# Antibody variants against a bacterial nucleotidyltransferase domain

The target is a bacterial polymerase beta nucleotidyltransferase domain-containing protein, possibly just one domain of it: MQNINLLPFSDDVVKKLDNLVSVIRSSVTDCCKIVLFGSYARAEYKASSDFDILVLTETVVPREIRGELYSFFEENNSDLVFYTTEAFNDSQALLVRRIKKEGVLLWKG

The starting Fv, numbered sequentially along each chain: VH: EVQLVESGGGLVKPGGSLKLSCAASGFEERPYLWSWVRQTPEKRLEWVAMILTNGGYKYYPDSVKGRFTISRDNAKNTLYLQMSSLRSEDTAMYYCARVDLLDPDDYWGQGTLVTVSA VL: DIQMTQSPASQSASLGESVTITCLASQTRRSTFAWYQQKPGKSPQLLIYAAKNLADGVPSRFSGSGSGTKFSFKISSLQAEDFVSYYCQQHGNAQMTFGGGTKLEIK

Co-folded model of the target and the binder:
């Protein structure tokens, strides 16, 4: 995870993010990018802050896989958002605009 | 297209002060690390300051801590380096650089020369 | 602080030869590792990021490898434009350290 190493996160935080990325990659075969956003990406986090993770894929991730990942992330104080790259690029949603302004690359295929 | 242009270099006596500017052009609403990196006459590259654009964190190596201050003006899309208590070893070409936190790219300006001499 | 020991400081070689430049980090640290090229009168340009990945537009004759404390950079089949300076860089946890540089000269 190249870009996360640039930020002054503790080794514990980086290890937790590495684990989340590994779980996504093992479940999502056409993953294009995994992006951190939210308070961690803005360097404004607290000990109580959740991780906010975007998964960009070539095709829509099947419902069953998304459900399993949602459950895993909930247990790990983390939020998960899925978009295809095309839908992300075309979206006018406020969340997408926020991620484009603050996102930090965790992994790229 | 991102372009970085440094200015404000010049000749200054030891103990003096100087403020460098780095103007960014091209629209950028993405997160990045902006930094100042200097190249000494011996061709060594040395980092001297970093700032996270959306978090406001500032970082310095021990060699300049307390003497140099990095800052930015978001309205002007400009990065600054305020240097004080300058020493002869601060003589260098000062580059402004940007690392994109979303993609594996970086950009460097052309540099501005600072000479500290009696 | 991490120190980067880059060797050799200079190297003579002929067109078509291969060269290897090495960097040793004084300690293992969470960071990313890069190689830069610098032509006379120009700013450094990124060649290799994350130890082994070519930056966009960089010819395949350039390669990088390594992990931990030892990193290597190789140029295969040297071209005339390759006889310039090269720097390694370690960047992480809001710190950045460069190697001392290697000047590559045509023999």
């Amino acid at each position: 995870m190249q870009n996360i190493n640039l930020l002054p996160f503790s080794d514990d935080v980086v290890k937790k993010l590495d684990n989340l990325v590994s779980v996504i990659r093992s479940s999502v075969t056409d993953c294009c990018k995994i992006v951190l956003f939210g308070s961690y990406a803005r360097a404004e986090y607290k000990a109580s802050s959740d991780f906010d993770i975007l998964v960009l894929t070539e095709t829509v991730v099947p419902r069953e896989i998304r459900g399993e990942l949602y459950s895993f992330f909930e247990e790990n104080n983390s939020d998960l958002v899925f978009y295809t790259t095309e839908a992300f690029n075309d979206s006018q949603a406020l969340l997408v605009r926020r991620i484009k302004k603050e996102g930090v690359l965790l992994w790229k295929g | 297209e991102v372009q970085l242009v440094e200015s404000g270099g010049g000749l200054v006596k030891p103990g003096g002060s100087l403020k460098l500017s780095c103007a960014a052009s091209g629209f950028e609403e993405r997160p990045y690390l902006w930094s100042w990196v200097r190249q000494t006459p011996e061709k060594r590259l040395e980092w001297v300051a970093m700032i996270l654009t959306n978090g406001g964190y500032k970082y310095y190596p021990d060699s300049v801590k307390g003497r140099f201050t990095i800052s930015r003006d978001n309205a002007k899309n400009t990065l600054y380096l305020q240097m004080s208590s300058l020493r002869s070893e601060d003589t260098a070409m000062y580059y402004c650089a940007r690392v994109d936190l979303l993609d594996p790219d970086d950009y460097w300006g052309q540099g501005t020369l600072v000479t500290v001499s009696a | 602080d991490i120190q980067m020991t880059q060797s050799p400081a200079s190297q003579s070689a002929s067109l078509g030869e291969s060269v290897t430049i090495t960097c040793l980090a004084s300690q293992t640290r969470r960071s990313t590792f890069a190689w830069y090229q610098q032509k006379p009168g120009k700013s450094p340009q990124l060649l290799i990021y994350a130890a082994k990945n070519l930056a966009d537009g960089v010819p395949s004759r350039f390669s990088g490898s390594g992990s931990g404390t030892k990193f290597s950079f190789k140029i295969s089949s040297l071209q005339a434009e390759d006889f310039v300076s090269y720097y390694c860089q370690q960047h992480g946890n809001a710190q950045m350290t460069f190697g001392g540089g290697t000047k590559l000269e045509i023999k």

Every structure here, and every rise, fall or tie in binding, is computed rather than measured.

## CDR-L3, CDR-H3 and their neighbours

The first variant combines VL S31D, H91Y, N93R and A94G. The start has no reliable placement on the target, so the old residues' contacts are unknown. With these changes, predicted binding gets better, and all four carry into the current lead. VL Tyr91 rests against target Asn5 and Leu6, while VL Arg93 and Gly94 hydrogen-bond, backbone to backbone, with target Asn5 and Leu7 respectively. VL Asp31 makes no lasting contact. CDR-L3 may be anchoring the target's N-terminal stretch, though no change can be credited alone.

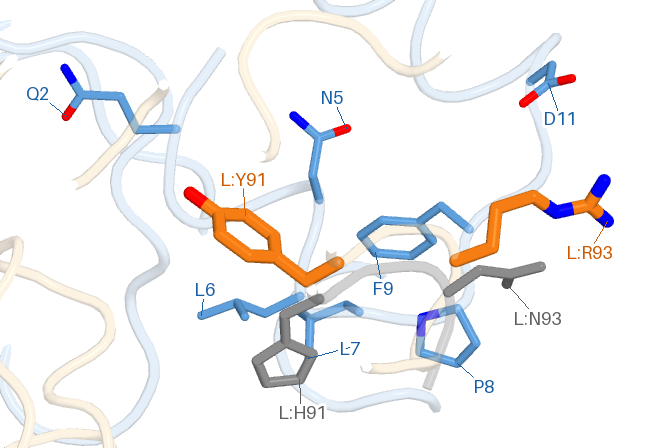
VL N93R and H91Y near target Asn5, Leu6, Leu7 and Asp11, with old side chains gray, new ones orange and target residues blue. Dashes in these pictures mark polar contacts in a single prediction; some don't hold up in repeat predictions, and the text doesn't count them.

Next come VH L102I and VL Y49F, Y91F and G92S. VH Leu102 lies against target Val35, Lys100 and Gly103 and hydrogen-bonds to Lys33 through its backbone. Framework VL Tyr49 grazes target Gln2, VL Tyr91 covers Asn5 and Leu6, and VL Gly92 pairs with Asn5's backbone. The modelled grip loosens. No dependable pose remains to show which change is responsible.

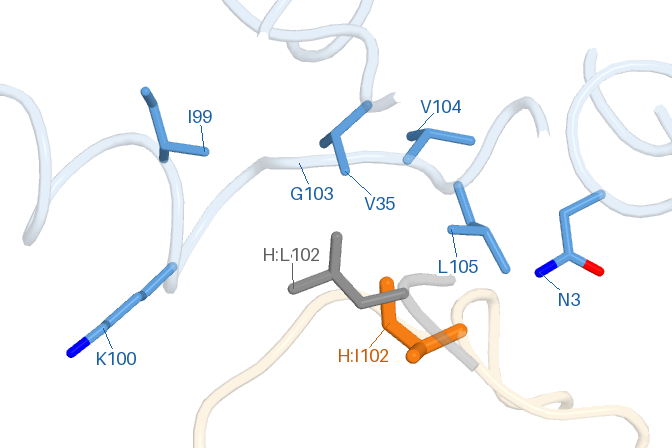
VH L102I near target Val35, Lys100 and Gly103.

VH G56R and L101P arrive with VL R30K and Y91W, again replacing the ring over target Asn5 and Leu6. VH Gly56 brushes target Ala43, and VL Arg30 forms a salt bridge with Asp18. VH Leu101 packs against target Val104 and bonds through its backbone to Asn3 and Leu105. The computed verdict is greatly reduced binding, with no clear pose. Proline cannot donate a backbone hydrogen bond, which is one possible contributor.

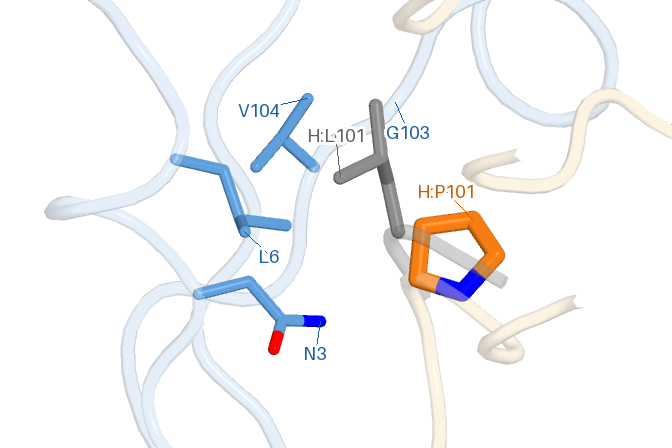
VH L101P near target Asn3, Leu6 and Val104.

Another variant joins VH N54I, L101I and D103L with VL G94F. Besides the VH Leu101 and VL Gly94 contacts above, this involves VH Asn54, hydrogen-bonded to target Arg42's backbone, and VH Asp103, which meets Lys108 in a salt bridge and Asn3 through its backbone. Much predicted affinity is lost, along with any convincing placement. Replacing polar partners with hydrocarbon may contribute, but the effects cannot be separated.

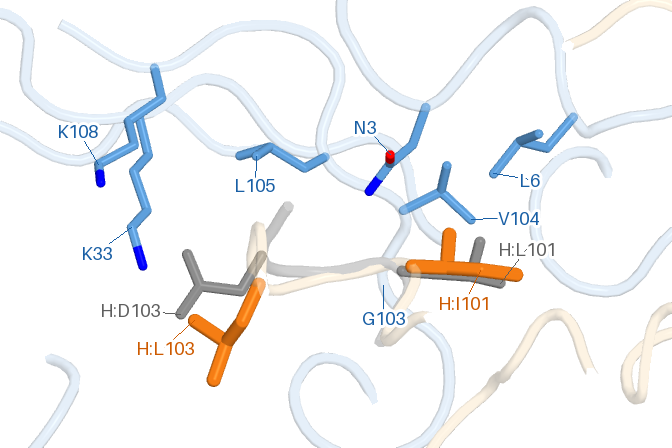
VH L101I and D103L near target Asn3, Val104, Leu105 and Lys108.

## CDR-H2

VH G56L alone replaces the glycine that skims target Ala43. This variant probably binds far less strongly, and the model cannot place it reliably. The loop may need glycine's small size or unusual backbone freedom.

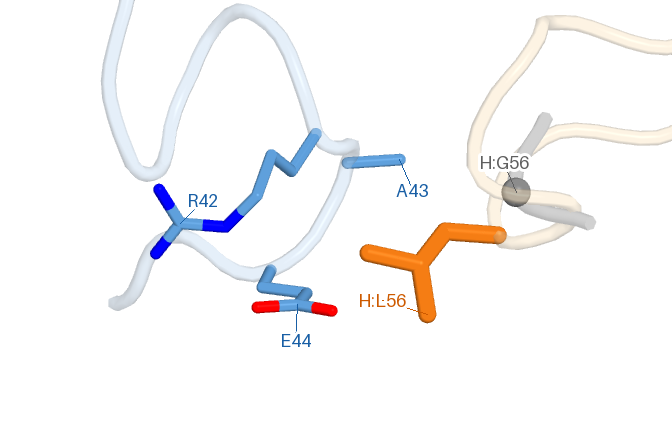
VH G56L near target Arg42, Ala43 and Glu44, with the variant laid onto the earlier design's pose.

VH Y59N removes a ring that sits against target Pro8. Here predicted binding gets much better, and the variant becomes the current lead. VH Asn59 has no persistent target contact, but VL Gly94 gains a backbone hydrogen bond with target Asn5. Perhaps the tyrosine keeps the N-terminal stretch from settling against CDR-L3; a contact is not necessarily a benefit.

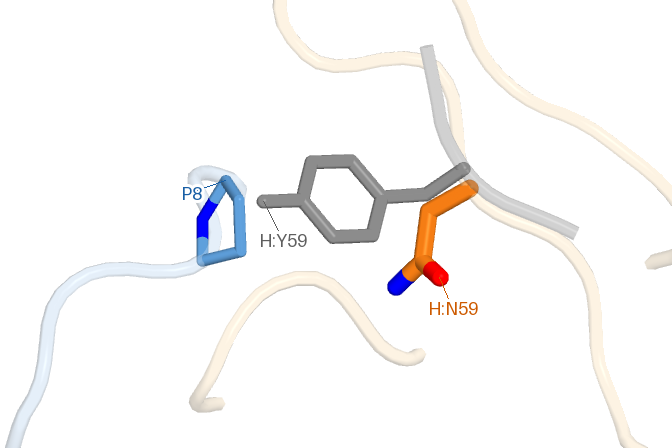
VH Y59N near target Pro8.

## CDR-H3 and CDR-H1 beside the target's lysines

VH D103N neutralizes the aspartate paired with target Lys108 while keeping its shape. The variant's computed hold weakens. VH Asn103 retains the backbone bond to target Asn3 and hydrogen-bonds to Lys33, but the salt bridge is gone. Negative charge likely suits this basic patch.

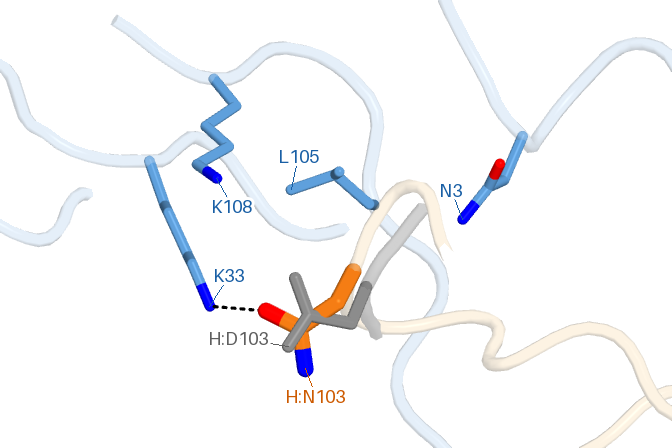
VH D103N near target Asn3, Lys33 and Lys108.

VH R30L replaces a CDR-H1 arginine in light contact with target Lys100 and Lys101. The prediction is reduced binding. The leucine only grazes target Val35, Ile99, Lys100, Gly103 and Leu105. VL Arg30 gains a hydrogen bond to target Asn5, but VH Glu29 loses its salt bridge to Lys101, VH Asn54 its bond to Arg42, and VH Tyr57 its packing against Tyr45. The leucine seems to unsettle better contacts than it supplies.

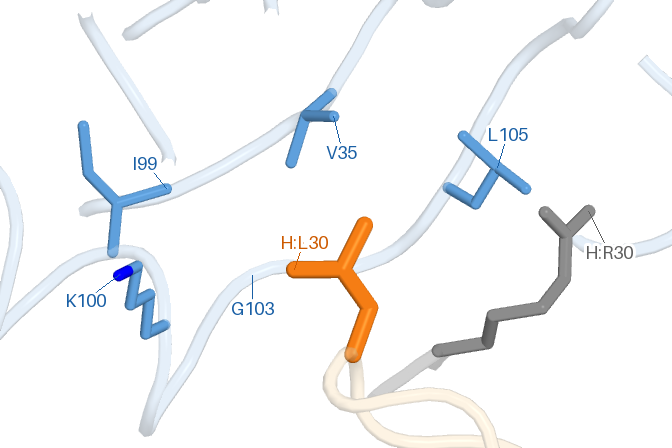
VH R30L near target Val35, Ile99, Lys100 and Leu105, with the old binder laid onto the new pose.

VH R30G removes that same side chain beside target Lys100 and Lys101 altogether. As a result, predicted affinity is gained, and the current lead takes on the glycine. Contacts stay much the same, so they do not explain the result. Glycine may relieve charge repulsion without the disturbance that leucine brings.

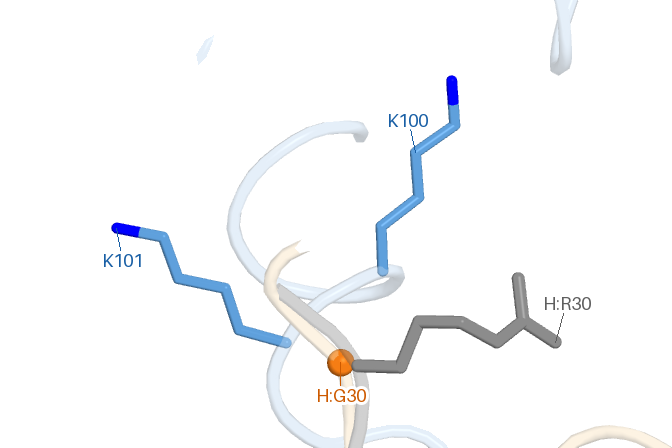
VH R30G near target Lys100 and Lys101.

## CDR-H2 along the target loop

VH G56M puts a long, flexible side chain on the glycine beside target Ala43. The variant is expected to bind less strongly. The methionine reaches target Glu44, but neighbouring VH Tyr57 loses its packing against Phe9 and Ala43 and its hydrogen bond to Tyr40's backbone. Together with the leucine result, this suggests that bulk here interferes with seating the tyrosine.

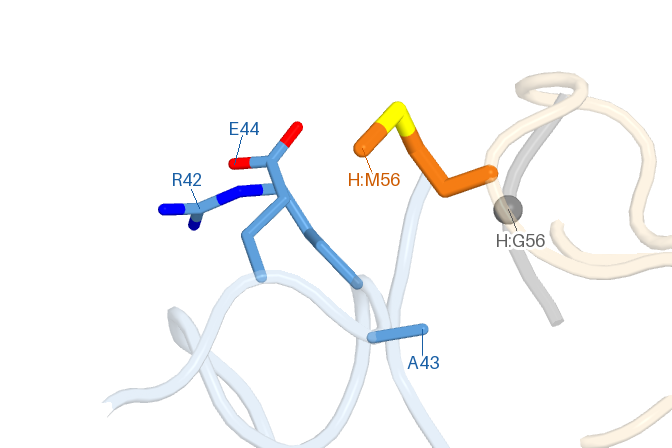
VH G56M near target Arg42, Ala43 and Glu44.

VH N54T shortens the side chain bonded to target Arg42's backbone. In the model, binding gets worse. The threonine merely brushes target Arg42, Lys101 and Glu102. VH Leu52 gains packing against target Leu7, while VL Gly94 loses its bond to Asn5. Threonine probably lacks the reach and geometry of asparagine's amide.

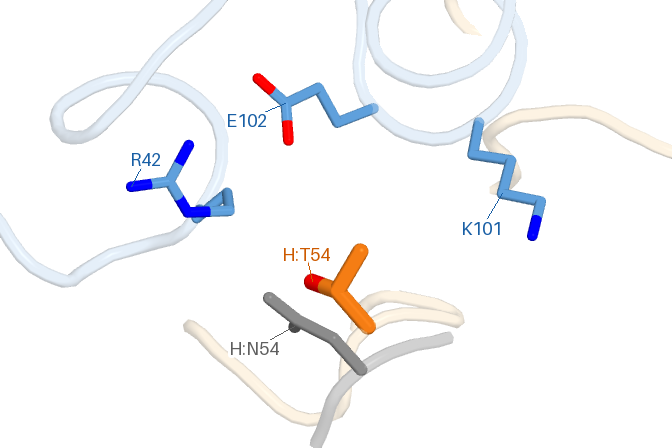
VH N54T near target Arg42, Lys101 and Glu102.

## Around the target's N-terminal stretch

VL G94W replaces the glycine whose backbone pairs with target Asn5 and Leu7. The predicted grip loosens sharply. Tryptophan lies against target Leu6, Leu7 and Pro8, but the backbone bonds disappear. Its ring likely holds the main chains apart, and the added packing does not compensate.

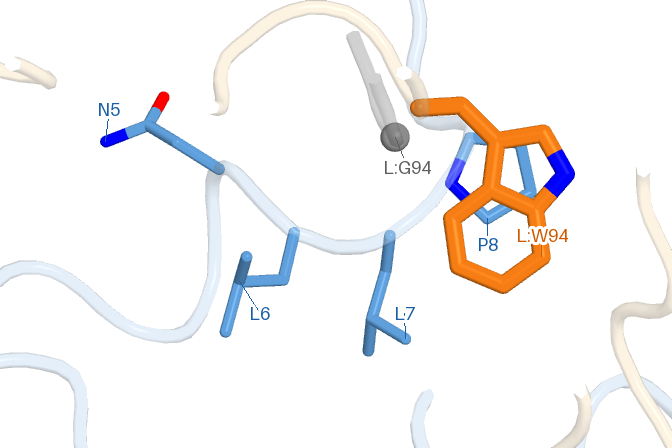
VL G94W near target Asn5, Leu6, Leu7 and Pro8.

VH P31I, L33F, L52F and L101V are tested together. VH Pro31 rests on target Lys101, Glu102 and Gly103, VH Leu33 meets Leu6, VH Leu52 grazes Leu7 and Ala41, and VH Leu101 engages Asn3, Val104 and Leu105. The computed result is much weaker binding, without a trustworthy pose. All the replacements are hydrophobic, so shape may be at issue, though no culprit is isolated.

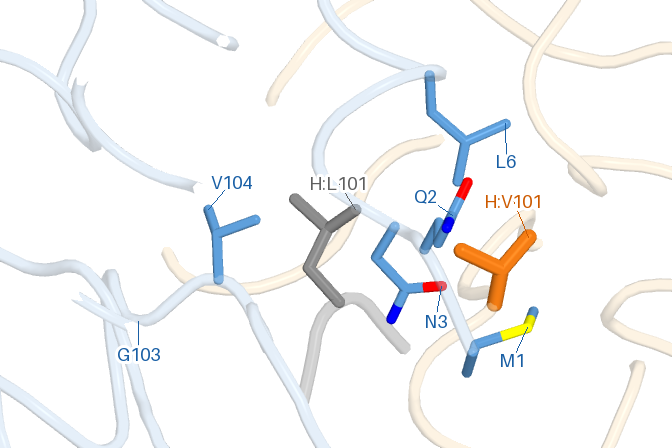
VH L101V near target Asn3, Leu6 and Val104, with the variant laid onto the earlier design's pose.

VL Y91I swaps the ring over target Asn5 and Leu6 for a branched aliphatic group. Predicted affinity is neither clearly gained nor lost, and the current lead keeps tyrosine. Isoleucine preserves that packing and adds target Gln2, to which VL Ala50's backbone now hydrogen-bonds. Neither ring nor hydroxyl appears essential.

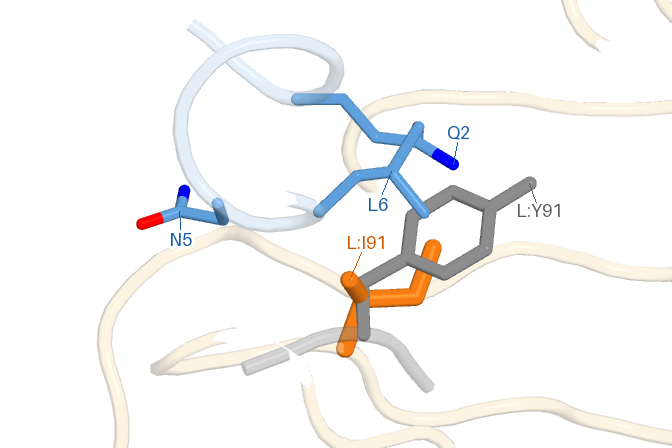
VL Y91I near target Gln2, Asn5 and Leu6.

## Across the VH and VL loops

VH G30I and L101F accompany VL R30Y and R93E. VH Gly30 skims target Lys100 and Lys101, VH Leu101 holds Asn3, Val104 and Leu105, and VL Arg30 now only grazes Gln2 and Asp18. VL Arg93 bonds to target Asn5's backbone and forms a salt bridge with Asp11. The variant probably binds far less strongly.

The pose shifts: VH Ile30 meets target Phe88, VH Phe101 just brushes Gln2 and Leu6, and VL Tyr30 rests on Asn5. VL Glu93 keeps the backbone bond without the salt bridge. Despite some gains elsewhere, VH Glu29 and Pro31 let go of target Lys101. Added bulk and reversed charge could both contribute.

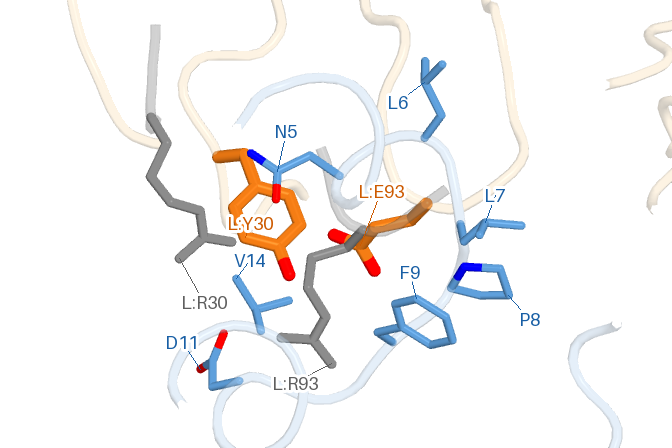
VL R93E and R30Y near target Asn5, Leu7 and Asp11.

VH N54G and Y57I come with VL R30S and N53S. VH Asn54 bonds to target Arg42, while VH Tyr57 spans Leu7, Pro8, Phe9, Ala43 and Tyr45 and hydrogen-bonds to Tyr40's backbone. VL Arg30 lightly touches target Gln2 and Asp18; VL Asn53 has no regular partner. Modelled binding gets much worse. VH Ile57 retains only target Pro8 and Ala43, VL Ser30 grazes Asn5, and VH Gly54 and VL Ser53 make no steady contact. VL Arg29 gains a salt bridge to target Asp11, but the diminished CDR-H2 contact plausibly outweighs it.

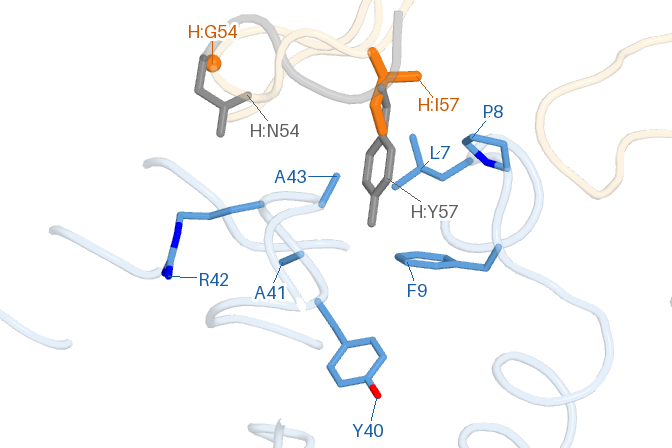
VH Y57I and N54G near target Pro8, Phe9, Tyr40, Arg42 and Ala43.

VH P31R, L33G and L101Y are combined with VL D31N. VH Pro31 covers target Lys101 through Gly103, VH Leu33 meets Leu6, VH Leu101 engages Asn3, Val104 and Leu105, and VL Asp31 brushes Gln2. The computed grip slackens greatly, leaving no credible pose. Positive charge beside lysines, lost packing and crowding are all possible causes.

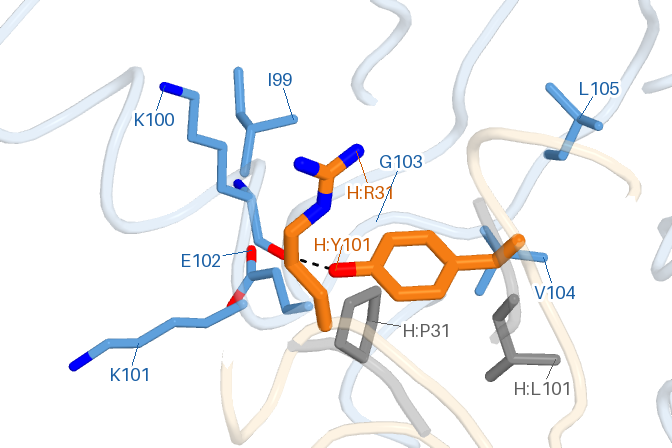
VH L101Y and P31R near target Lys101, Glu102, Gly103 and Val104.

## What the target wants

The best design carries VH R30G and Y59N with VL S31D, H91Y, N93R and A94G. It is predicted to bind far better than the start, with moderate confidence in its interface.

Its sequence: VH: EVQLVESGGGLVKPGGSLKLSCAASGFEEGPYLWSWVRQTPEKRLEWVAMILTNGGYKNYPDSVKGRFTISRDNAKNTLYLQMSSLRSEDTAMYYCARVDLLDPDDYWGQGTLVTVSA VL: DIQMTQSPASQSASLGESVTITCLASQTRRDTFAWYQQKPGKSPQLLIYAAKNLADGVPSRFSGSGSGTKFSFKISSLQAEDFVSYYCQQYGRGQMTFGGGTKLEIK

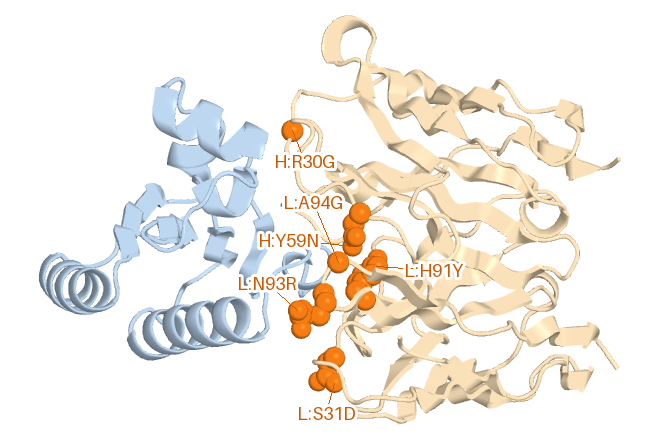
The final complex, with the target pale blue, the binder pale orange and side chains that differ from the start as orange spheres.

Along the target's N-terminal stretch, the predictions favor close backbone pairing through VL Arg93 and Gly94, with the arginine also reaching target Asp11. Tyrosine or isoleucine serves at VL 91, and asparagine is preferred to tyrosine at VH 59. Beside target Tyr40 through Tyr45, they favor VH Asn54's amide and VH Tyr57's ring and hydroxyl, with glycine at VH 56.

Near the target's C-terminal lysines, they favor VH Glu29, glycine at VH 30 and aspartate at VH 103, although the aspartate is not among the final model's main contacts. VH Pro31, Leu33, Leu101 and Leu102 supply packing and are sensible to keep, but are only ever changed in combinations.

The predictions argue against bulk at VH 30, VH 56 and VL 94, against neutralizing VH Asp103, and against trading backbone hydrogen bonds for extra hydrophobic contact.